The target is a DNA-binding transcriptional regulator of the MarR family.

Target sequence: MLDLNQTSQQRLVMETFFFGYQAFTAKADDMLARRGLSRVHQRILFFIAREPGLSNKALLEVLNVSKQALNIPLRQLLEMQLVAMETDAADKRKRRLSLTRGGAALEQTLRREQMRLVQAALASAGADAAEGWLAFNQALAGRQESETESQDSSSPSVDS

Starting minibinder: SSDLTEDEAIDRVVDQVRDAEEDEFLAENGGNREALDNQLELARVIARIYVRQELPPLDEDFADEAQDWVEDFFD

Structure prediction before any mutation:
């Protein structure tokens, strides 16, 4: 039983977030690094995969980063032909971002590797841990929830 | 009329974007020239995509339309 009035338990919560995330990203970081890519590239690939046709503005909003932080990695993904840009059929001034076949394959490979680790960890932690982890993280994310009134063409970016 | 090569066309578009946006960008971003350069490098990639996808005649009229296309990406 966690007693969050105890400093040692507070630190345990902090440490488990830190070390859990470090483990979660370790293999994907290695796979990305071999291609000259980093976590920001994976996040871009992920959100475009979740919402094909995402605009540059929508991408900035969901990543919650500055234009400066996006410009270099997005340029790299376009040059590597992992991301494509197409004119919107309804409005030729709008550009829509999508993954190429190569970009989709990379996104899927990274996501499947991370999900393999998550599945093993949750199974090892016990049956209640899987539901508890989901309920806790959804509650935590919901308190920082961005506007839900905008209608995206896809599901929320984090699915169970 | 004299047609541009693809590279000349892209350079022209990027130069037009720079001329139109540089002063405002620097004013809004604390004079950060590195950030401006990075945005113009992305603008170059976007311009290349426009030229290769839309296949415009590479004359004077294309550059203004291409400039608008590139600038709208950053809106």
């Amino acid at each position: 039983m966690l007693d969050l009035n105890q400093t040692s338990q507070q630190r345990l919560v902090m440490e488990t977030f830190f070390f859990g995330y470090q483990a979660f990203t370790a293999k994907a970081d290695d796979m990305l690094a071999r291609r000259g890519l980093s976590r920001v590239h994976q996040r871009i690939l992920f959100f475009i995969a979740r919402e094909p046709g995402l605009s540059n503005k929508a991408l900035l909003e969901v990543l919650n980063v500055s234009k400066q932080a996006l410009n270099i990695p997005l340029r790299q993904l376009l040059e590597m032909q992992l991301v494509a840009m197409e004119t919107d059929a309804a409005d030729k001034r709008k550009r829509r971002l999508s993954l190429t076949r190569g970009g989709a394959a990379l996104e899927q490979t990274l996501r499947r590797e991370q999900m393999r680790l998550v599945q093993a960890a949750l199974a090892s932690a016990g049956a209640d841990a899987a539901e508890g982890w989901l309920a806790f993280n959804q509650a935590l994310a919901g308190r920082q929830e961005s506007e839900t009134e905008s209608q995206d063409s896809s599901s929320p970016s984090v699915d169970s | 009329s004299s047609d541009l090569t693809e590279d000349e066309a892209i350079d022209r578009v990027v130069d037009q974007v720079r001329d139109a946006e540089e002063d405002e960008f620097l004013a809004e971003n604390g004079g950060n020239r590195e950030a401006l350069d990075n945005q113009l490098e992305l603008a170059r990639v976007i311009a290349r995509i426009y030229v290769r996808q839309e296949l415009p005649p590479l004359d004077e009229d294309f550059a203004d339309e291409a400039q608008d296309w590139v600038e709208d990406f950053f809106d």

No experiment stands behind the structures or binding outcomes here; all are computed predictions.

Suppose Gln39Met, Glu54Leu, Trp69Leu and Phe73Leu go into the binder. Is that an upgrade? No, it is a large predicted downgrade. In the starting design, our reference, Trp69 and Phe73 on the third helix both rest against the target's Met85 and Arg95, while Gln39 and Glu54 only graze the surface. Leucines may be too small to replace the rings, but the variant has no reliable bound structure to check.

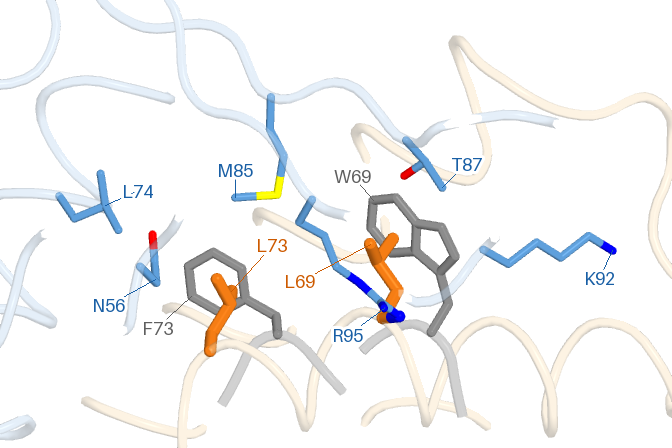
Trp69Leu and Phe73Leu near target Met85 and Arg95, with old side chains gray, new ones orange and target residues blue. Dashes in these pictures mark polar contacts in a single prediction; only those that persist from model to model count as bonds in the text.

Does pairing Asn38Asp with Trp69Phe strengthen binding? Yes, the predicted gain is large. On the binder's second helix, Asp38 keeps the contact with target Ile72 and adds packing and a hydrogen bond to target Gln68, whose amide suits a carboxylate partner. Binder Gln39 also gains a hydrogen bond to target Asn71. Phe69 still covers target Met85 and Arg95, though a backbone hydrogen bond to Arg95 goes. Neither substitution can be credited alone, and both enter the new reference.

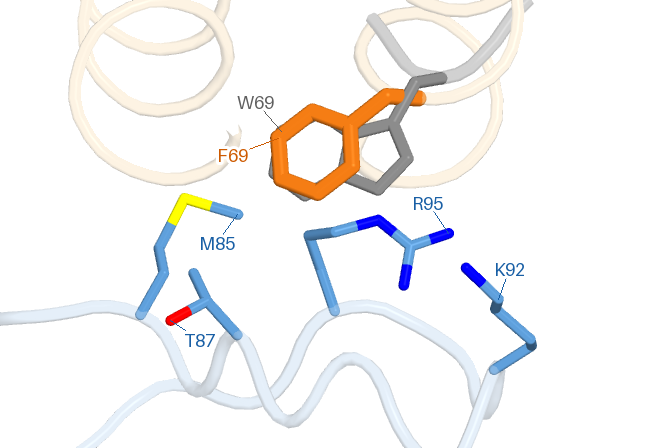
Trp69Phe beside target Met85, Thr87, Lys92 and Arg95.

How about Ala35Leu, Glu41Asp, Leu42Asp and Ile46Leu: worth it? Probably not; binding is predicted to fall sharply, and no convincing complex emerges. The reference's Leu42 lies against target Asn71 and Arg75, with Ala35 on target Gln68 and Ile46 on target Met85. Burying a charge at position 42 could be costly, though the other substitutions may contribute.

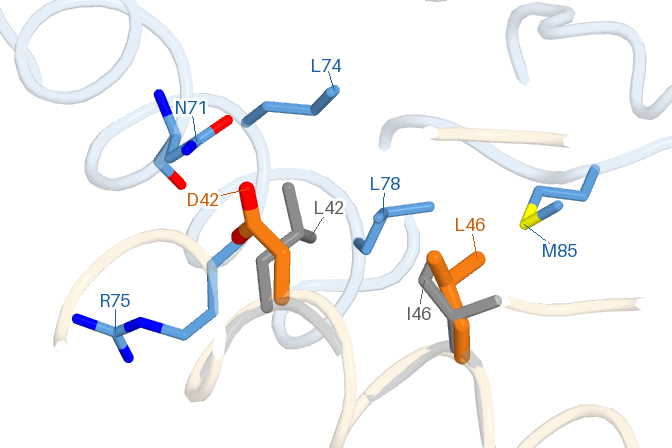
Leu42Asp and Ile46Leu laid onto the reference pose, near target Asn71, Arg75 and Met85.

With Ala35Tyr, Gln39His, Gln53Ser and Asp72Gln, is the binder stronger or weaker? Much weaker, by prediction, with its placement uncertain. The reference's Gln39 and Gln53 hydrogen-bond to target Asn71 and Thr87, and histidine and serine may lack the geometry or reach. Tyrosine could crowd target Gln68, while Asp72Gln removes a negative charge near target Arg95.

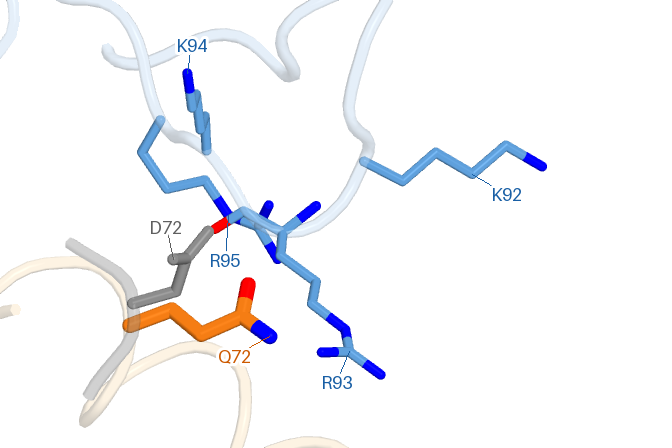
Asp72Gln beside the target stretch from Lys92 to Arg95.

Is binding preserved with Asp38Glu, Gln39Glu, Glu54Asp and Asp75Tyr? No, it is predicted to be greatly reduced. The reference's Glu54 and Asp75 hardly meet the target, so suspicion falls on Asp38 and Gln39. A longer acid and a lost donor could upset their hydrogen bonds to target Gln68 and Asn71, although the new contacts cannot be modelled reliably.

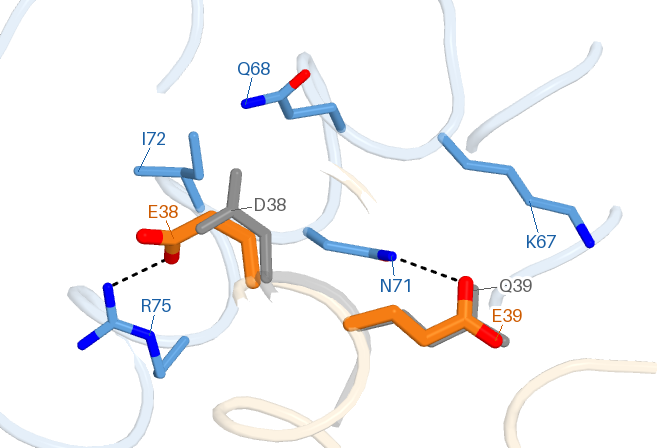
Asp38Glu and Gln39Glu near target Gln68, Asn71 and Ile72.

Suppose the next step brings Glu34Pro, Gln39Arg, Leu42Glu and Phe69Ala. An upgrade? No, a steep computed downgrade, with no dependable binding mode. Alanine lacks the ring that covers target Met85 and Arg95, and glutamate puts charge where leucine meets target Asn71 and Arg75. Proline may also strain the helix, and arginine may not reproduce the bond to Asn71.

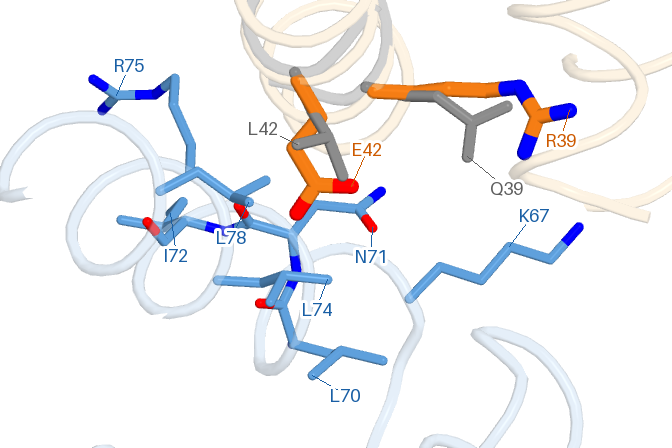
Leu42Glu and Gln39Arg laid onto the reference pose, near target Lys67, Asn71 and Arg75.

Do Glu34Tyr, Glu41Asp, Ile46Met and Phe73Gln strengthen binding? No, predicted binding gets far weaker. The reference's Ile46 and Phe73 both touch target Met85, whereas Glu34 and Glu41 are peripheral. Trading a ring for a polar amide plausibly weakens that hydrophobic cluster, but the variant's structure is too uncertain to confirm it.

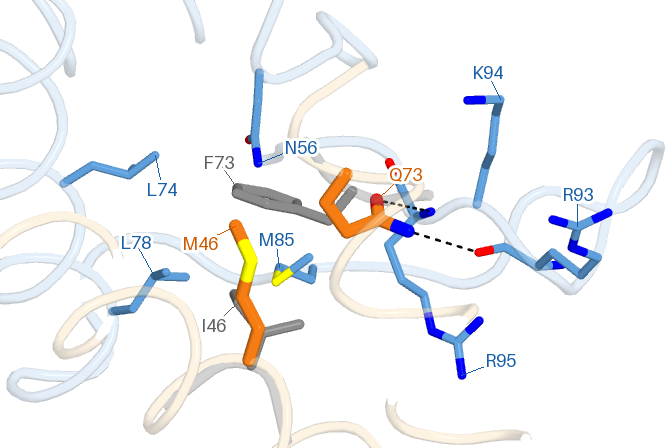
Phe73Gln and Ile46Met near target Asn56, Leu74 and Met85.

Are Gln39Tyr and Leu42Phe worth making? Probably not; a large loss is predicted, and the binder finds no clear seat. Both original residues meet target Asn71, one by hydrogen bonding and one by packing. Two aromatic rings may be more than this spot can hold.

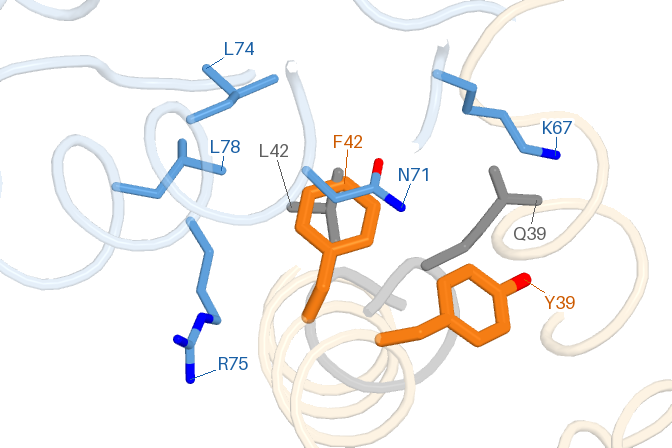
Leu42Phe and Gln39Tyr near target Asn71, Leu74 and Arg75.

If Ser2Pro, Ile46Leu, Leu55Gly and Leu58Phe are made, is the result stronger or weaker? Stronger, the prediction says, and all four join the reference. Leu46 sits against target Met85 as isoleucine did, while the other three lie in loops without steady target contact. Elsewhere, binder Glu41 gains a salt bridge to target Arg75, and target Arg95 gains packing from binder Tyr50 and a hydrogen bond from binder Gln53. The helix may settle differently, but which substitution matters is unresolved.

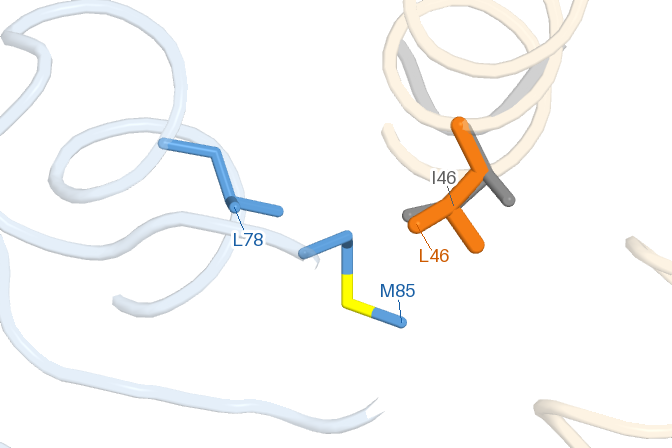
Ile46Leu beside target Leu78 and Met85.

Does binding survive Glu41Gln and Leu42Met? No, it drops heavily in the prediction. Gln41 still hydrogen-bonds to target Arg75 but cannot form the salt bridge. Met42 keeps Arg75 while leaving target Asn71 for Leu74 and Leu78. The binder shifts, and its Ala35 and Asp38 lose target Gln68, suggesting that new local packing need not repay a lost anchor.

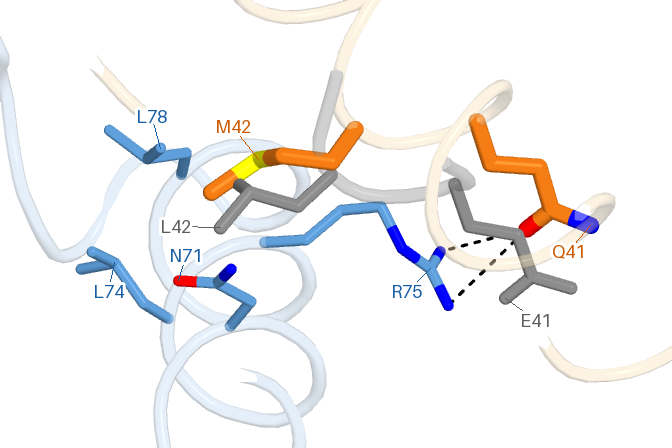
Leu42Met and Glu41Gln among target Asn71, Leu74, Arg75 and Leu78.

Suppose Leu46Phe, Tyr50Arg, Glu54Asp and Phe74Leu are swapped in. Is that an upgrade? No, a major predicted downgrade, without a trustworthy complex. In the reference, target Arg95 lies against binder Tyr50 and forms a salt bridge with binder Glu54. A new arginine could repel it, and a shorter acid might fall short. Phe46 may also crowd target Met85; binder Phe74 has little contact to lose.

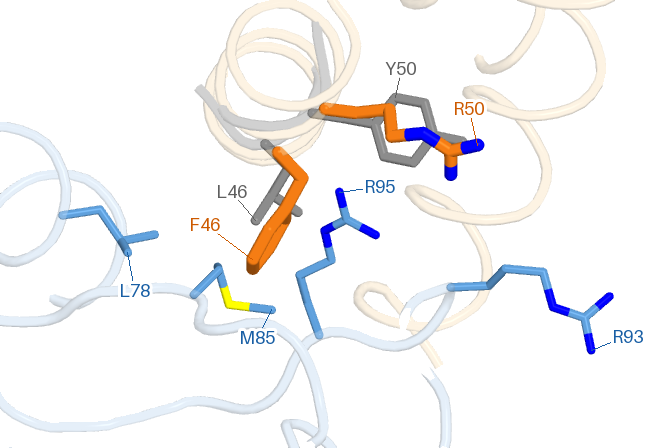
Leu46Phe and Tyr50Arg laid onto the reference pose, near target Met85 and Arg95.

Do Gln39Phe and Glu71Ile tighten binding? No, computed binding becomes much weaker. Phe39 only brushes target Asn71 and cannot make glutamine's hydrogen bond, while binder position 71 has no steady contact either way. Binder Asp38 and Tyr50 lose target Gln68 and Arg95, respectively. A new salt bridge from binder Asp72 to target Arg93 apparently cannot compensate.

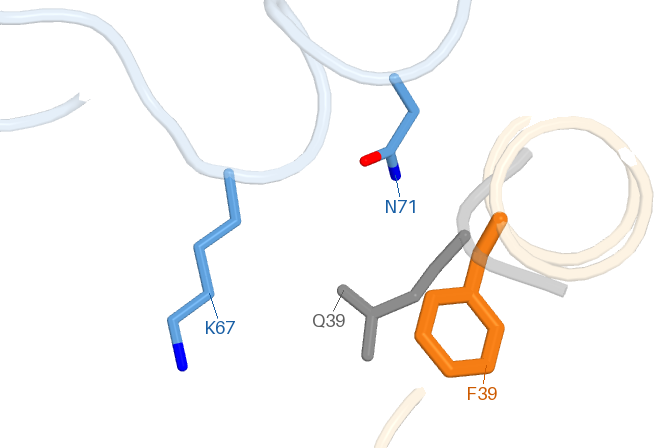
Gln39Phe beside target Lys67 and Asn71.

What about Asp38Asn, Val45Ala, Tyr50Phe and Asp75Phe: worth it? Probably not; predicted binding plunges, leaving the docking unclear. The reference's Val45 nestles among target Arg75, Leu78 and Glu79, where alanine may leave a gap. Position 38 also reverts to asparagine, which lacks the bond to target Gln68 in the starting design.

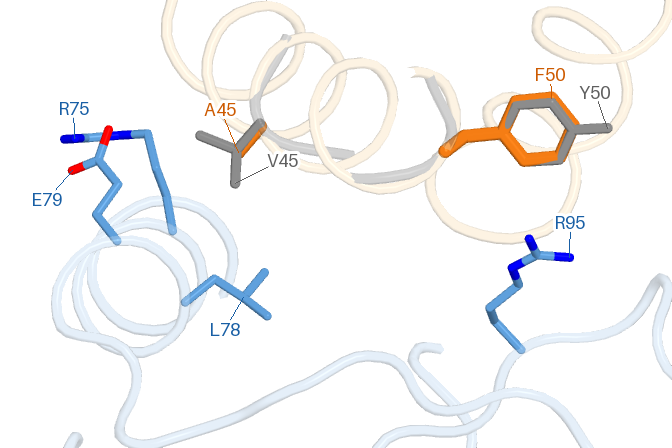
Val45Ala and Tyr50Phe laid onto the reference pose, near target Arg75, Leu78, Glu79 and Arg95.

Would Glu28Asp, Glu34Lys, Phe69Tyr and Phe73Trp make a stronger or weaker binder? Far weaker, as modelled, with no settled arrangement. The two glutamates have little or no target contact. Binder Phe73, however, fits among target Asn56, Leu74, Met85 and Leu97, and binder Phe69 covers Met85 too. A larger ring and an added hydroxyl may not suit this mostly nonpolar patch.

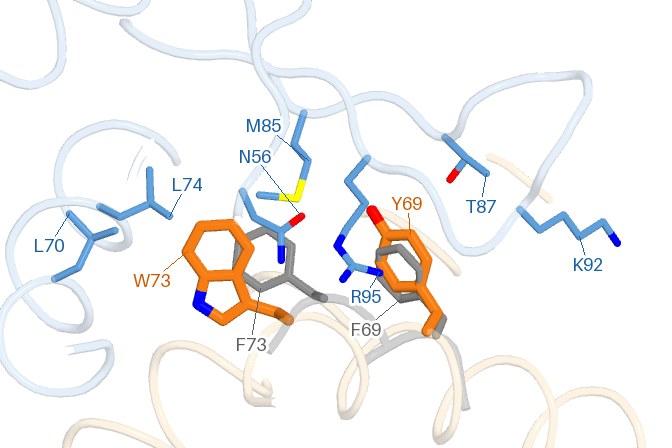
Phe73Trp and Phe69Tyr near target Asn56, Leu74, Met85 and Arg95.

Is binding preserved with Asp38Ser and Glu41Tyr? No, a large reduction is predicted. This step removes the acids that hydrogen-bond to target Gln68 and pair with target Arg75. Short serine and neutral tyrosine are probably poor stand-ins, though their own contacts remain undetermined.

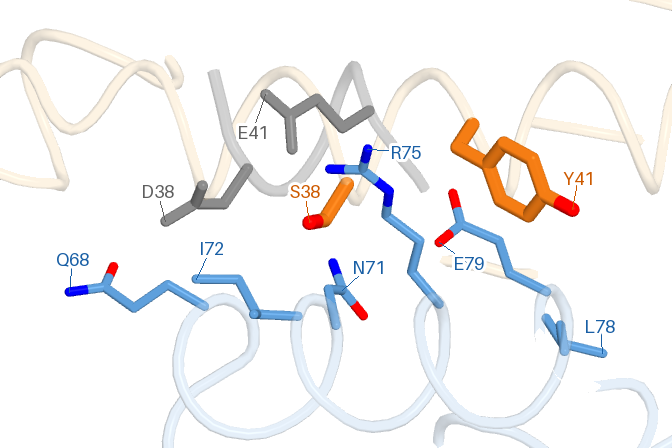
Asp38Ser and Glu41Tyr near target Gln68, Ile72 and Arg75.

Suppose the binder takes Glu41Asp and Val45Ile. An upgrade? No, a predicted downgrade. Ile45 touches target Arg75, Leu78 and Glu79 just as valine does, but Asp41 scarcely reaches Arg75 and the salt bridge disappears. Length seems to matter alongside charge, although isoleucine's extra bulk could contribute.

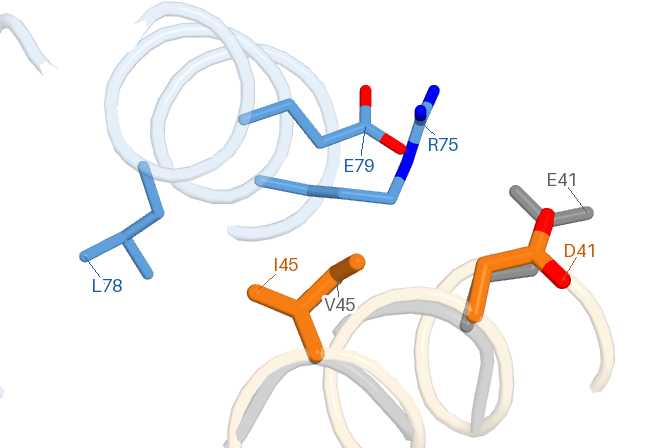
Val45Ile and Glu41Asp beside target Arg75, Leu78 and Glu79.

Do Leu46Ile and Asp61Glu strengthen binding? No, it is predicted to weaken. Ile46 still meets target Met85, and binder position 61 makes no steady contact. Yet binder Tyr50 loses target Arg95, and binder Gln53 loses its hydrogen bonds to Arg95 and the Met85 backbone, even as the binder's Phe69 and Phe73 gain Arg95 contacts. This partly reverses the gains that accompany Ile46Leu, suggesting, without isolating the effect, that leucine's shape fits better.

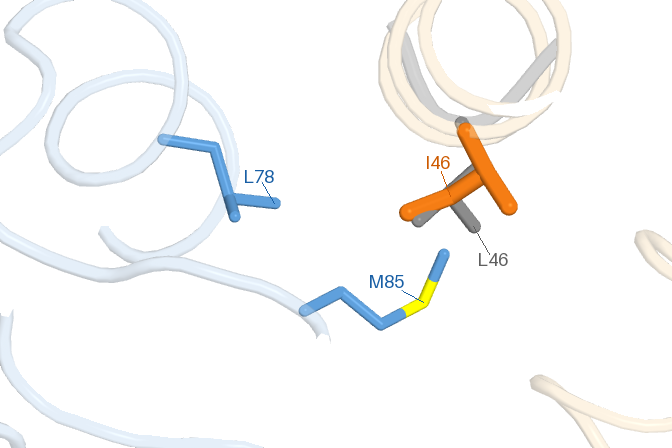
Leu46Ile beside target Leu78 and Met85.

The best design overall carries Ser2Pro, Asn38Asp, Ile46Leu, Leu55Gly, Leu58Phe and Trp69Phe. It is predicted to bind far better than the start, with a confidently modelled interface.

Final sequence: SPDLTEDEAIDRVVDQVRDAEEDEFLAENGGNREALDDQLELARVLARIYVRQEGPPFDEDFADEAQDFVEDFFD

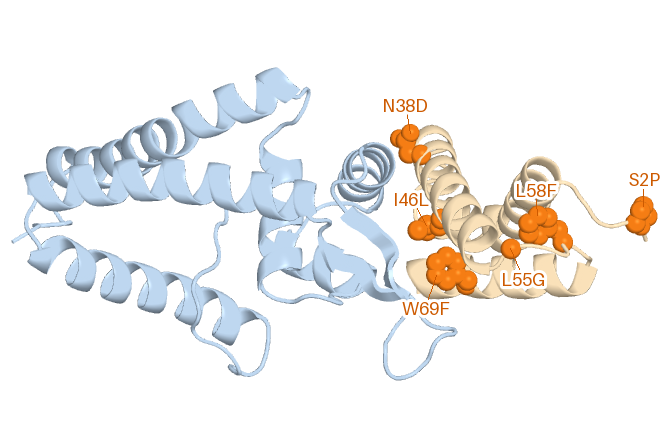
The final complex, with the target pale blue, the binder pale orange and side chains that differ from the start as orange spheres.

So what does this target want? Along the binder's second helix, the predictions favor polar side chains with suitable reach: Asp38 for target Gln68, Gln39 for target Asn71, and Glu41 for target Arg75. They favor moderate aliphatic residues alongside, with Leu42 and Val45 against Arg75 and Leu46 and Ile49 against target Met85. Farther along, the binder's Tyr50, Gln53 and Glu54 offer target Arg95 a ring, a hydrogen bond and an opposite charge. On the third helix, phenylalanines at 69 and 73 cover the patch around Met85.

Variants that shorten or neutralize the interface acids, put charge or bulk at 42, replace Gln39, or alter those two phenylalanines all fare worse in the predictions. Since the substitutions come in groups, these are patterns to avoid, and no single one is shown to be responsible.